Nanobody mutations against a Vibrio DUF4286 protein

The target is a DUF4286 domain-containing protein from Vibrio, or possibly one domain of it.

Target sequence: MILYEVNLSISNEIADDYMAWLKPHIQAMLKFEGFIKAELYQNTEQEDDKTNIVASYYVDNEDNLQAYINEMSADMRADGIKRFGDKCVATRRILKLTNTYTSGDNSAHI

Starting nanobody, numbered sequentially along the chain: QVQLVESGGALVQPGGSLRLSCAASGFTFPINLVRWYRQAPGKEREWVAGIIPILDSKSYEDSVEGRFTISRDDARNTVYLQMNSLKPEDTAVYYCAAVTLRRGGGAYVYWGQGTQVTVSS

This is the structural model for those sequences.
Amino acid sequence: MILYEVNLSISNEIADDYMAWLKPHIQAMLKFEGFIKAELYQNTEQEDDKTNIVASYYVDNEDNLQAYINEMSADMRADGIKRFGDKCVATRRILKLTNTYTSGDNSAHI
Amino acid sequence: QVQLVESGGALVQPGGSLRLSCAASGFTFPINLVRWYRQAPGKEREWVAGIIPILDSKSYEDSVEGRFTISRDDARNTVYLQMNSLKPEDTAVYYCAAVTLRRGGGAYVYWGQGTQVTVSS
Repeated sequence: MILYEVNLSISNEIADDYMAWLKPHIQAMLKFEGFIKAELYQNTEQEDDKTNIVASYYVDNEDNLQAYINEMSADMRADGIKRFGDKCVATRRILKLTNTYTSGDNSAHI
Repeated sequence: QVQLVESGGALVQPGGSLRLSCAASGFTFPINLVRWYRQAPGKEREWVAGIIPILDSKSYEDSVEGRFTISRDDARNTVYLQMNSLKPEDTAVYYCAAVTLRRGGGAYVYWGQGTQVTVSS
């Protein structure tokens, strides 16, 4: 399992418009091979003029994520850049799931 | 079995218009992105326009924006490039490419054979 995190710093003046664009964009991302689910998080520590959002995509393996990055990601980003310019800044990281722990899960002690 | 076929290339005068077609057949899986490229003699192939079908999101190279329009017809599995106000520098072989992200990993890029556009008086 791969976690693809997109960290968005959005000017408050365009935040509502950005979110209206982002939600169908996320649904489109979930149509790509290996994209399983997505979660939106709002950072509870906010700047006065910014809304900070994390879009977290769960991808089944690195090959499927790399295929998206190599062949699709520039085209998917271009639409957002054309609409919103520098009023939204995005940074990205890729994390590999190594371990999962749950409350009361004794298998996590081996 | 999977095939892309471009058509609509012709000889046209400057200021004229053409519509190129990219017909897809044999695809049993979604096409995630369609792009138009062009290649003039002695030059590298260059990107012209792209469409993401599920978003109807369209993008254009700066020199063609406002003159060219990419569109799609799902009933015919065809993507179009409407080219208006054609200039001699638009002379090239035009190619369509389809990008698919398929189960089992990786991306596949499928190319057509190209169609010749010549803009000349």

All structures and effects on binding here are a prediction model's best guesses, not measurements.

1. Think of Leu33 to Val, Arg103 to Ser, Gly104 to Arg and Gly106 to Arg in the binder as a predicted downgrade to binding. In the parent sequence, CDR1 Leu33 rests on target Met72 and Asp75, and CDR3 Arg103 forms a salt bridge with target Glu33, while both glycines make little or no contact. The mutant cannot be placed reliably on the target, and no single mutation can be blamed.

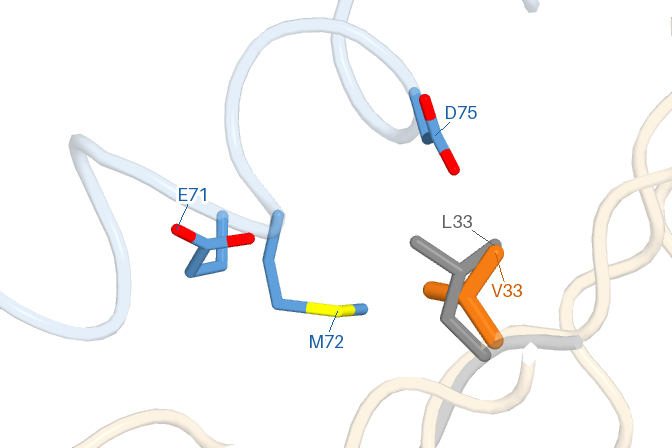
Leu33 to Val, with the old side chain gray, the new one orange, and target Glu71, Met72 and Asp75 blue. Only one of the repeated predictions is pictured each time, with dashes for its possible hydrogen bonds; the text goes by what most predictions agree on, which may be fewer bonds.

2. Assuming the binder acquires Leu55 to Pro, the complex is expected to be less stable. CDR2 Leu55 lies against target Ala28 and Met76. Proline has less reach and restricts the backbone, which may not suit this parent sequence, but its position is too uncertain to tell.

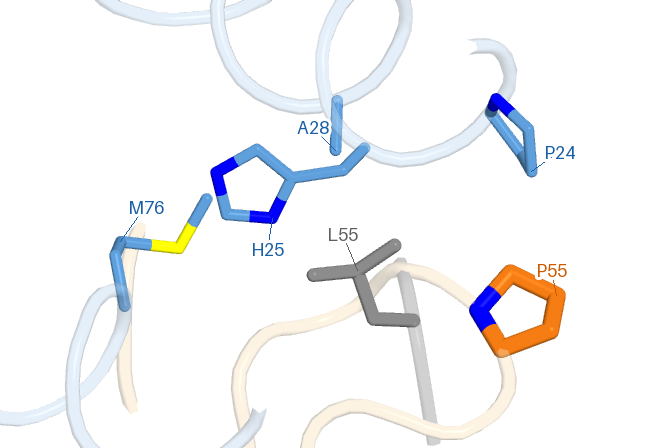
Leu55 to Pro beside target Pro24, His25, Ala28 and Met76.

3. The mutant with Leu33 to Phe and Ser57 to Lys underperforms the parent sequence in predicted binding. It enlarges the side chain facing target Met72 and replaces a CDR2 serine that hydrogen-bonds to target Asp79. Lysine could in principle pair with that aspartate, but no dependable complex emerges.

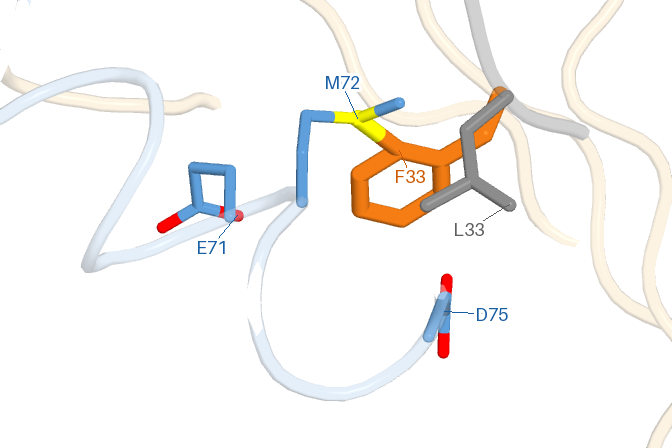
Leu33 to Phe beside target Glu71, Met72 and Asp75.

4. Predicted outcome of Leu33 to Phe alone: it destabilizes the complex. The binding geometry is again unresolved, so phenylalanine is harmful even without the lysine. A rigid ring is probably too bulky for the space leucine fills against target Met72 and Asp75.

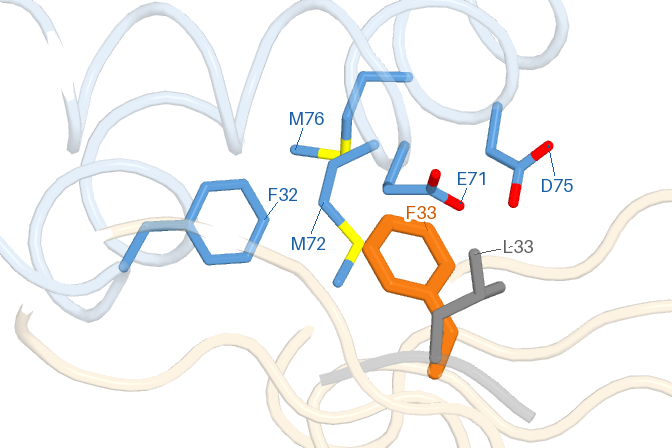
Leu33 to Phe among target Phe32, Met72, Asp75 and Met76.

5. For Leu33 to Gln with Arg35 to His, the computed verdict is a loss. CDR1 Arg35 forms a salt bridge with target Asp75 and a hydrogen bond to the backbone of target Glu71. Histidine is shorter and mostly neutral, while glutamine makes a hydrophobic contact polar. Either could explain why the mutant finds no clear placement.

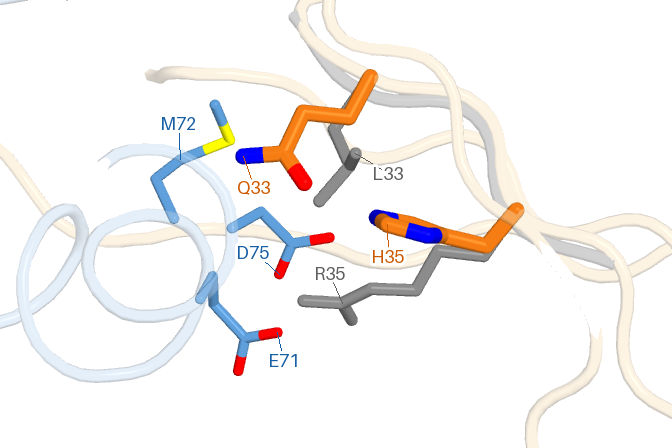
Leu33 to Gln and Arg35 to His, overlaid on the parent pose, with target Glu71, Met72 and Asp75.

6. Ser57 to Glu in the binder: predicted to bind better than the parent sequence. Serine's hydrogen bond to target Asp79 gives way to one with target His25, which binder Leu55 now also touches. Glutamate lies against both target residues, and reaching the histidine apparently outweighs the like charge of Asp79. This mutant becomes the parent sequence.

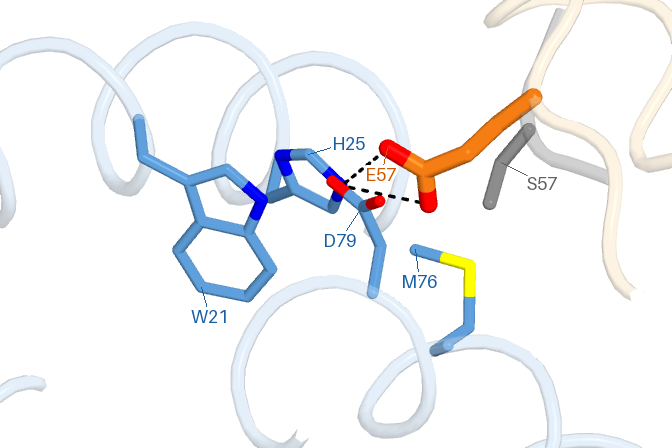
Ser57 to Glu among target Trp21, His25, Met76 and Asp79.

7. Think of Leu33 to Ile with Ile52 to Val as an upgrade to modelled binding. Position 33 still meets target Met72 and Asp75, and CDR2 position 52 still meets target Asp75 and Met76. In CDR3, Val99 gains target Met72 and Leu101 gains target Phe35. Binder Leu55 leaves target Met76, and binder Gly105 loses its backbone hydrogen bond to target Asn64. The reshaped side chains may let the loops settle better, and both are carried forward.

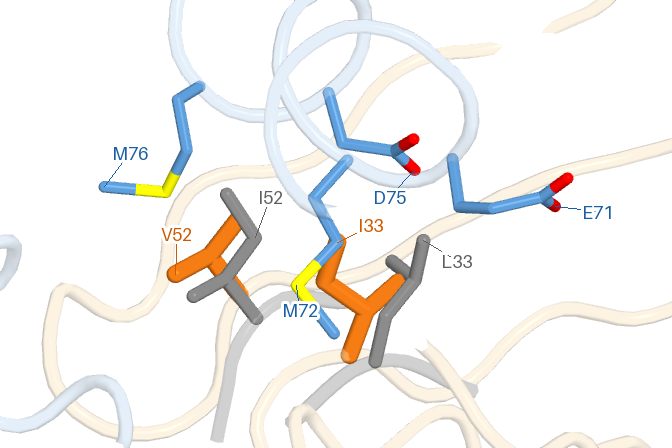
Leu33 to Ile and Ile52 to Val beside target Met72, Asp75 and Met76.

8. Assuming the binder acquires Asp56 to Ser, the complex is predicted to be about as stable as before. Neither residue at this CDR2 position makes lasting contact with the target, which probably explains the indifference. The parent sequence keeps Asp56.

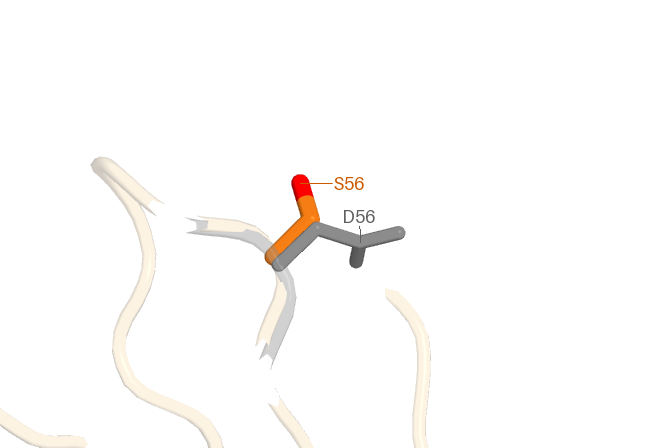
Asp56 to Ser, with no target residue near enough to draw.

9. The mutant with Leu55 to Pro, Ser59 to Asn, Gly105 to Arg and Tyr108 to Ile outperforms the parent sequence in computed binding. Leu55 covers target Pro24, His25 and Ala28, whereas proline keeps only Pro24. Asn59 settles on target Ala78, which serine only grazes, and CDR3 positions 105 and 108 stay out of steady contact. Binder Asn32 gains a hydrogen bond to the target Lys31 backbone, Glu57 reaches target Trp21, and Leu101 reaches target Asn64. Binder Asn32, Val52 and Ile54 lose packing with target Met72, Asp75 and Lys31, respectively. Since proline alone hurts in mutant 2, its effect may depend on context or be offset here. All four mutations are carried forward.

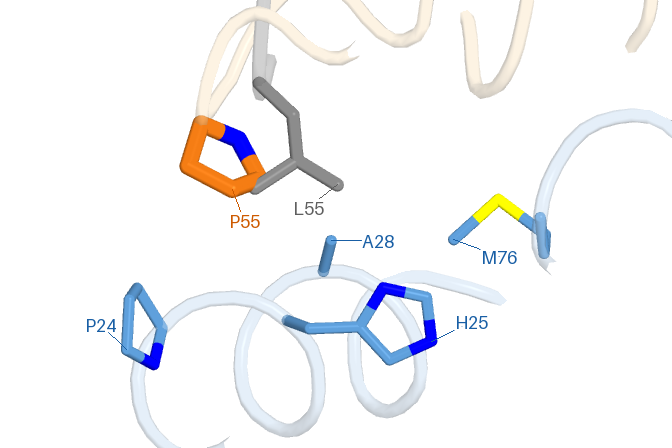
Leu55 to Pro beside target Pro24, His25, Ala28 and Met76.

10. Predicted outcome of Asn32 to Thr, Ile33 to Leu, Val52 to Ile and Pro55 to Val: they greatly destabilize the complex. This reverses mutant 7 and replaces the residues touching target Lys31, Phe32 and Pro24. With no trustworthy arrangement to inspect, the cause stays open.

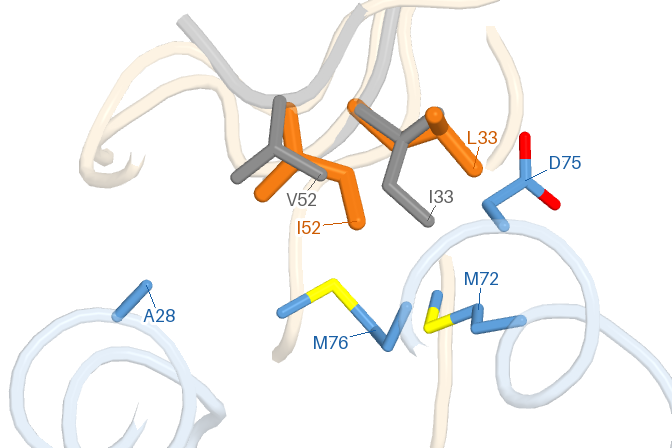
Val52 to Ile and Ile33 to Leu, overlaid on the parent pose, with target Met72, Asp75 and Met76.

11. For Arg35 to His, Glu57 to Tyr, Val99 to Arg and Arg103 to Thr, the computed verdict is a large loss. His35 hydrogen-bonds to target Asp75 but lacks arginine's salt bridge and backbone bond. Thr103 trades the parent's salt bridge, by now with target Asp60, for hydrogen bonds to target Glu33, Gly34 and Asp60. Tyr57 keeps the bond to target His25, and Arg99 pairs with target Glu71. Elsewhere, binder Asn32 loses its bond to target Lys31 and Leu101 leaves target Met72. The new contacts apparently cannot repay those given up.

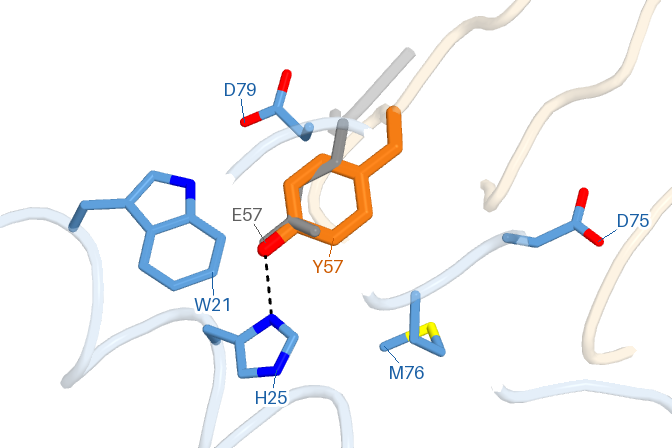
Glu57 to Tyr among target Trp21, His25, Met76 and Asp79.

12. Asn32 to Val and Ile54 to Trp in the binder: predicted to bind far more poorly than the parent sequence. Valine's side chain cannot hydrogen-bond to the target Lys31 backbone, and tryptophan adds bulk where Ile54 only brushes target Ala28 and Lys31. Either may matter, but the mutant's orientation is uncertain.

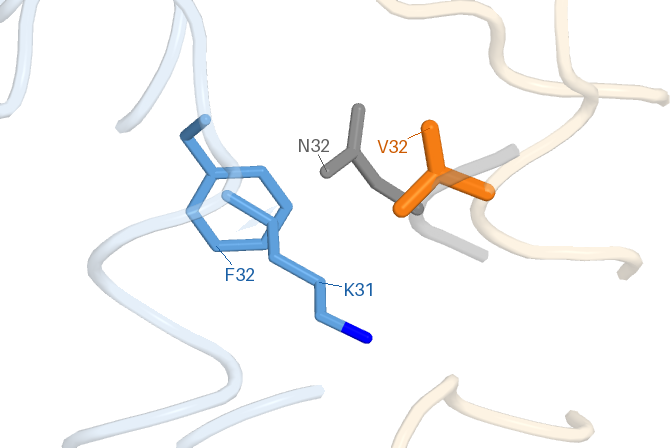
Asn32 to Val beside target Lys31 and Phe32.

13. Think of Ile33 to Leu, Lys58 to Thr, Asn59 to Ser and Thr100 to Glu as a steep predicted downgrade. Ile33 and Asn59 supply packing, whereas Lys58 and Thr100 only skim target Asp79 and Met72, respectively. No convincing complex forms in the model. One possibility is that a more negative binder suits this acidic surface badly.

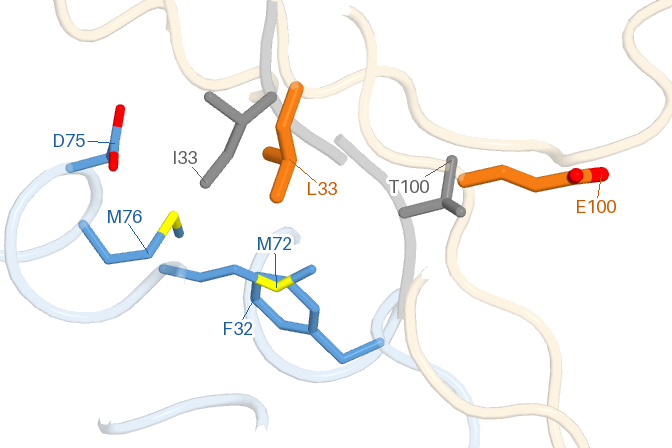
Ile33 to Leu and Thr100 to Glu, overlaid on the parent pose, with target Phe32, Met72 and Asp75.

14. Assuming the binder acquires Arg35 to Thr and Arg103 to Gly, the complex is expected to be much less stable. Neither replacement can form the arginines' salt bridges to target Asp75 and Asp60, and the mutant has no settled placement. As in mutant 11, the arginines go together, so their separate worth is unknown.

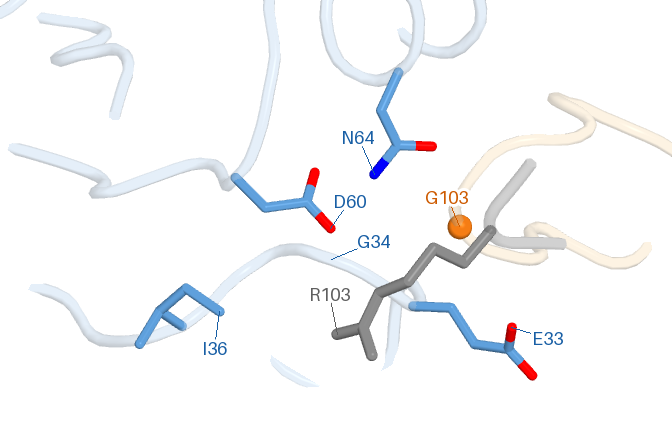
Arg103 to Gly, overlaid on the parent pose, with target Glu33, Gly34 and Asp60.

15. The mutant with Ile33 to Met, Pro55 to Asn, Glu57 to Lys and Ala107 to Val falls far short of the parent sequence in predicted binding. Every replaced residue touches the target, including CDR3 Ala107 on target Glu71. Reversing the charge at 57 may cost the bond to target His25, though the new contacts cannot be read reliably.

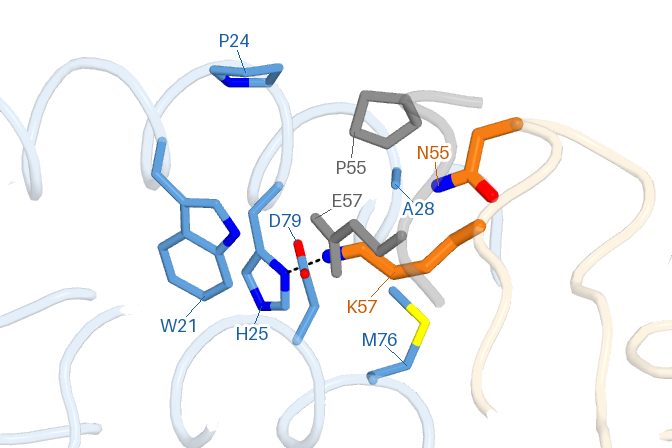
Glu57 to Lys and Pro55 to Asn among target Trp21, Pro24, His25 and Asp79.

16. Modelled outcome of Ile54 to Tyr with Asn59 to Ile: they strongly destabilize the complex. Tyrosine puts a ring at a glancing contact with target Ala28 and Lys31, and isoleucine replaces the amide resting on target Ala78. The binding mode is unclear, but together with mutant 12 this hints that position 54 dislikes aromatics.

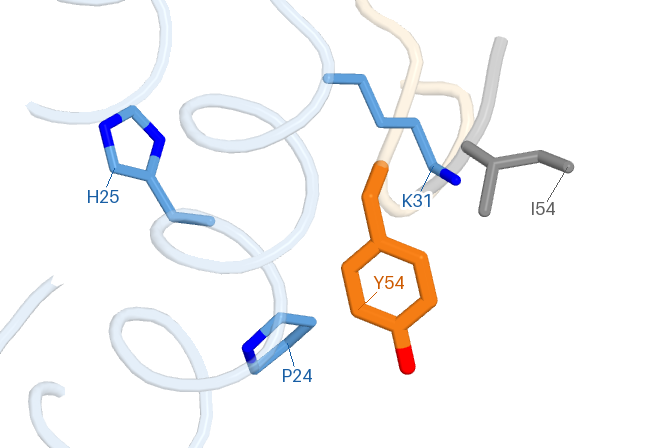
Ile54 to Tyr beside target Pro24, His25 and Lys31.

17. For Lys58 to Tyr with Leu101 to Trp, the predicted verdict is a heavy loss. Lys58 is peripheral, but Leu101 nestles among target Phe32, Phe35, Asn64, Ala67, Tyr68 and Met72. Tryptophan plausibly overfills this largely hydrophobic pocket, although it is not tested alone and the mutant gives no credible complex.

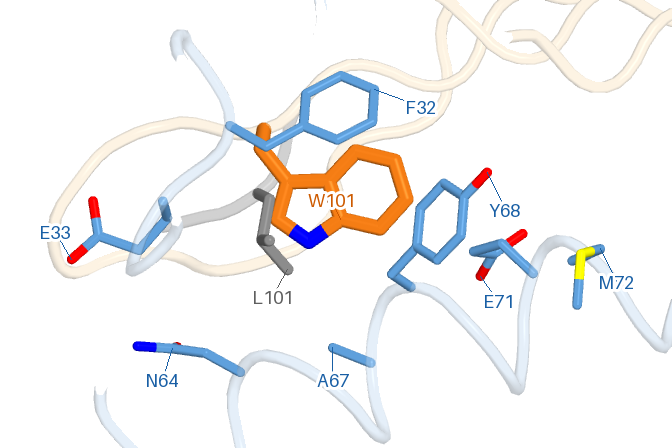
Leu101 to Trp among target Phe32, Asn64, Ala67, Tyr68 and Met72.

18. Val52 to Trp in the binder: expected to bind far more weakly than the parent sequence. Valine sits against target Met76, and this mutation alone leaves the binder without a well-defined position. Since valine and isoleucine can both fit here, crowding by the indole ring is the likely cause.

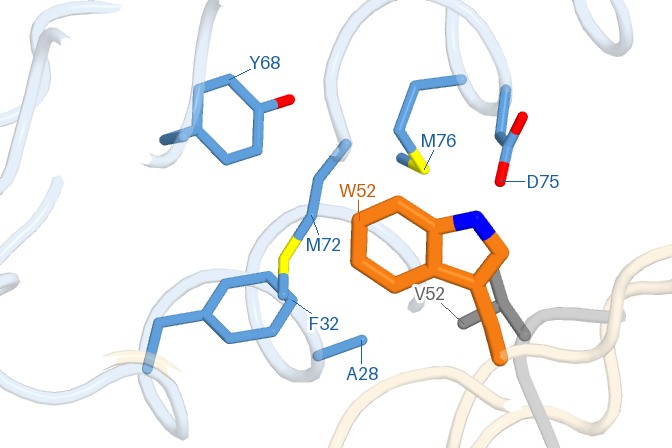
Val52 to Trp among target Phe32, Met72, Asp75 and Met76.

The best design is mutant 9, predicted to bind far better than the start, with moderate confidence in its interface. It carries Leu33 to Ile, Ile52 to Val, Leu55 to Pro, Ser57 to Glu, Ser59 to Asn, Gly105 to Arg and Tyr108 to Ile.

Final sequence: QVQLVESGGALVQPGGSLRLSCAASGFTFPINIVRWYRQAPGKEREWVAGIVPIPDEKNYEDSVEGRFTISRDDARNTVYLQMNSLKPEDTAVYYCAAVTLRRGRGAIVYWGQGTQVTVSS

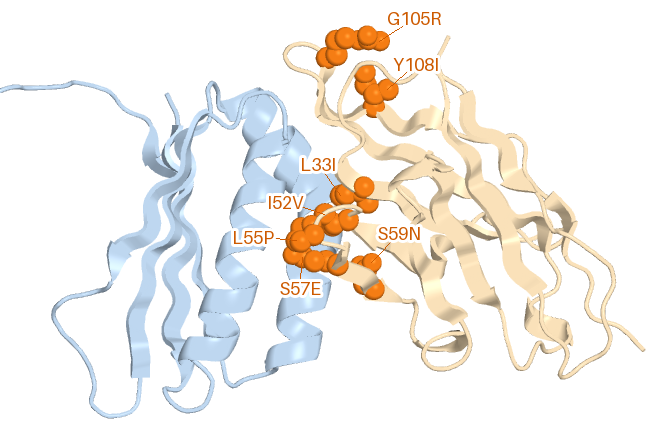
The final complex, with the target pale blue, the binder pale orange and side chains that differ from the start as orange spheres.

The predictions favor compact aliphatic side chains at the center of the interface: binder Ile33 and Val99 on target Met72, Val52 on target Met76, and Leu101 in the pocket lined by target Phe32, Phe35 and Tyr68. Around these they favor complementary charges, with binder Arg35, Arg102 and Arg103 meeting target Asp75, Glu33 and Asp60, respectively, and framework Glu65 meeting target Lys82. Hydrogen bonds from binder Asn32 to the target Lys31 backbone and from binder Glu57 to target His25 round out the site, and that glutamate is the only gain traced to a single mutation.

The predictions most clearly disfavor large aromatics at binder positions 33 and 52. Aromatics at 54 or 101, lysine at 57, and removal of Asn32, Arg35 or Arg103 also look worth avoiding, though that evidence comes only from combined mutations.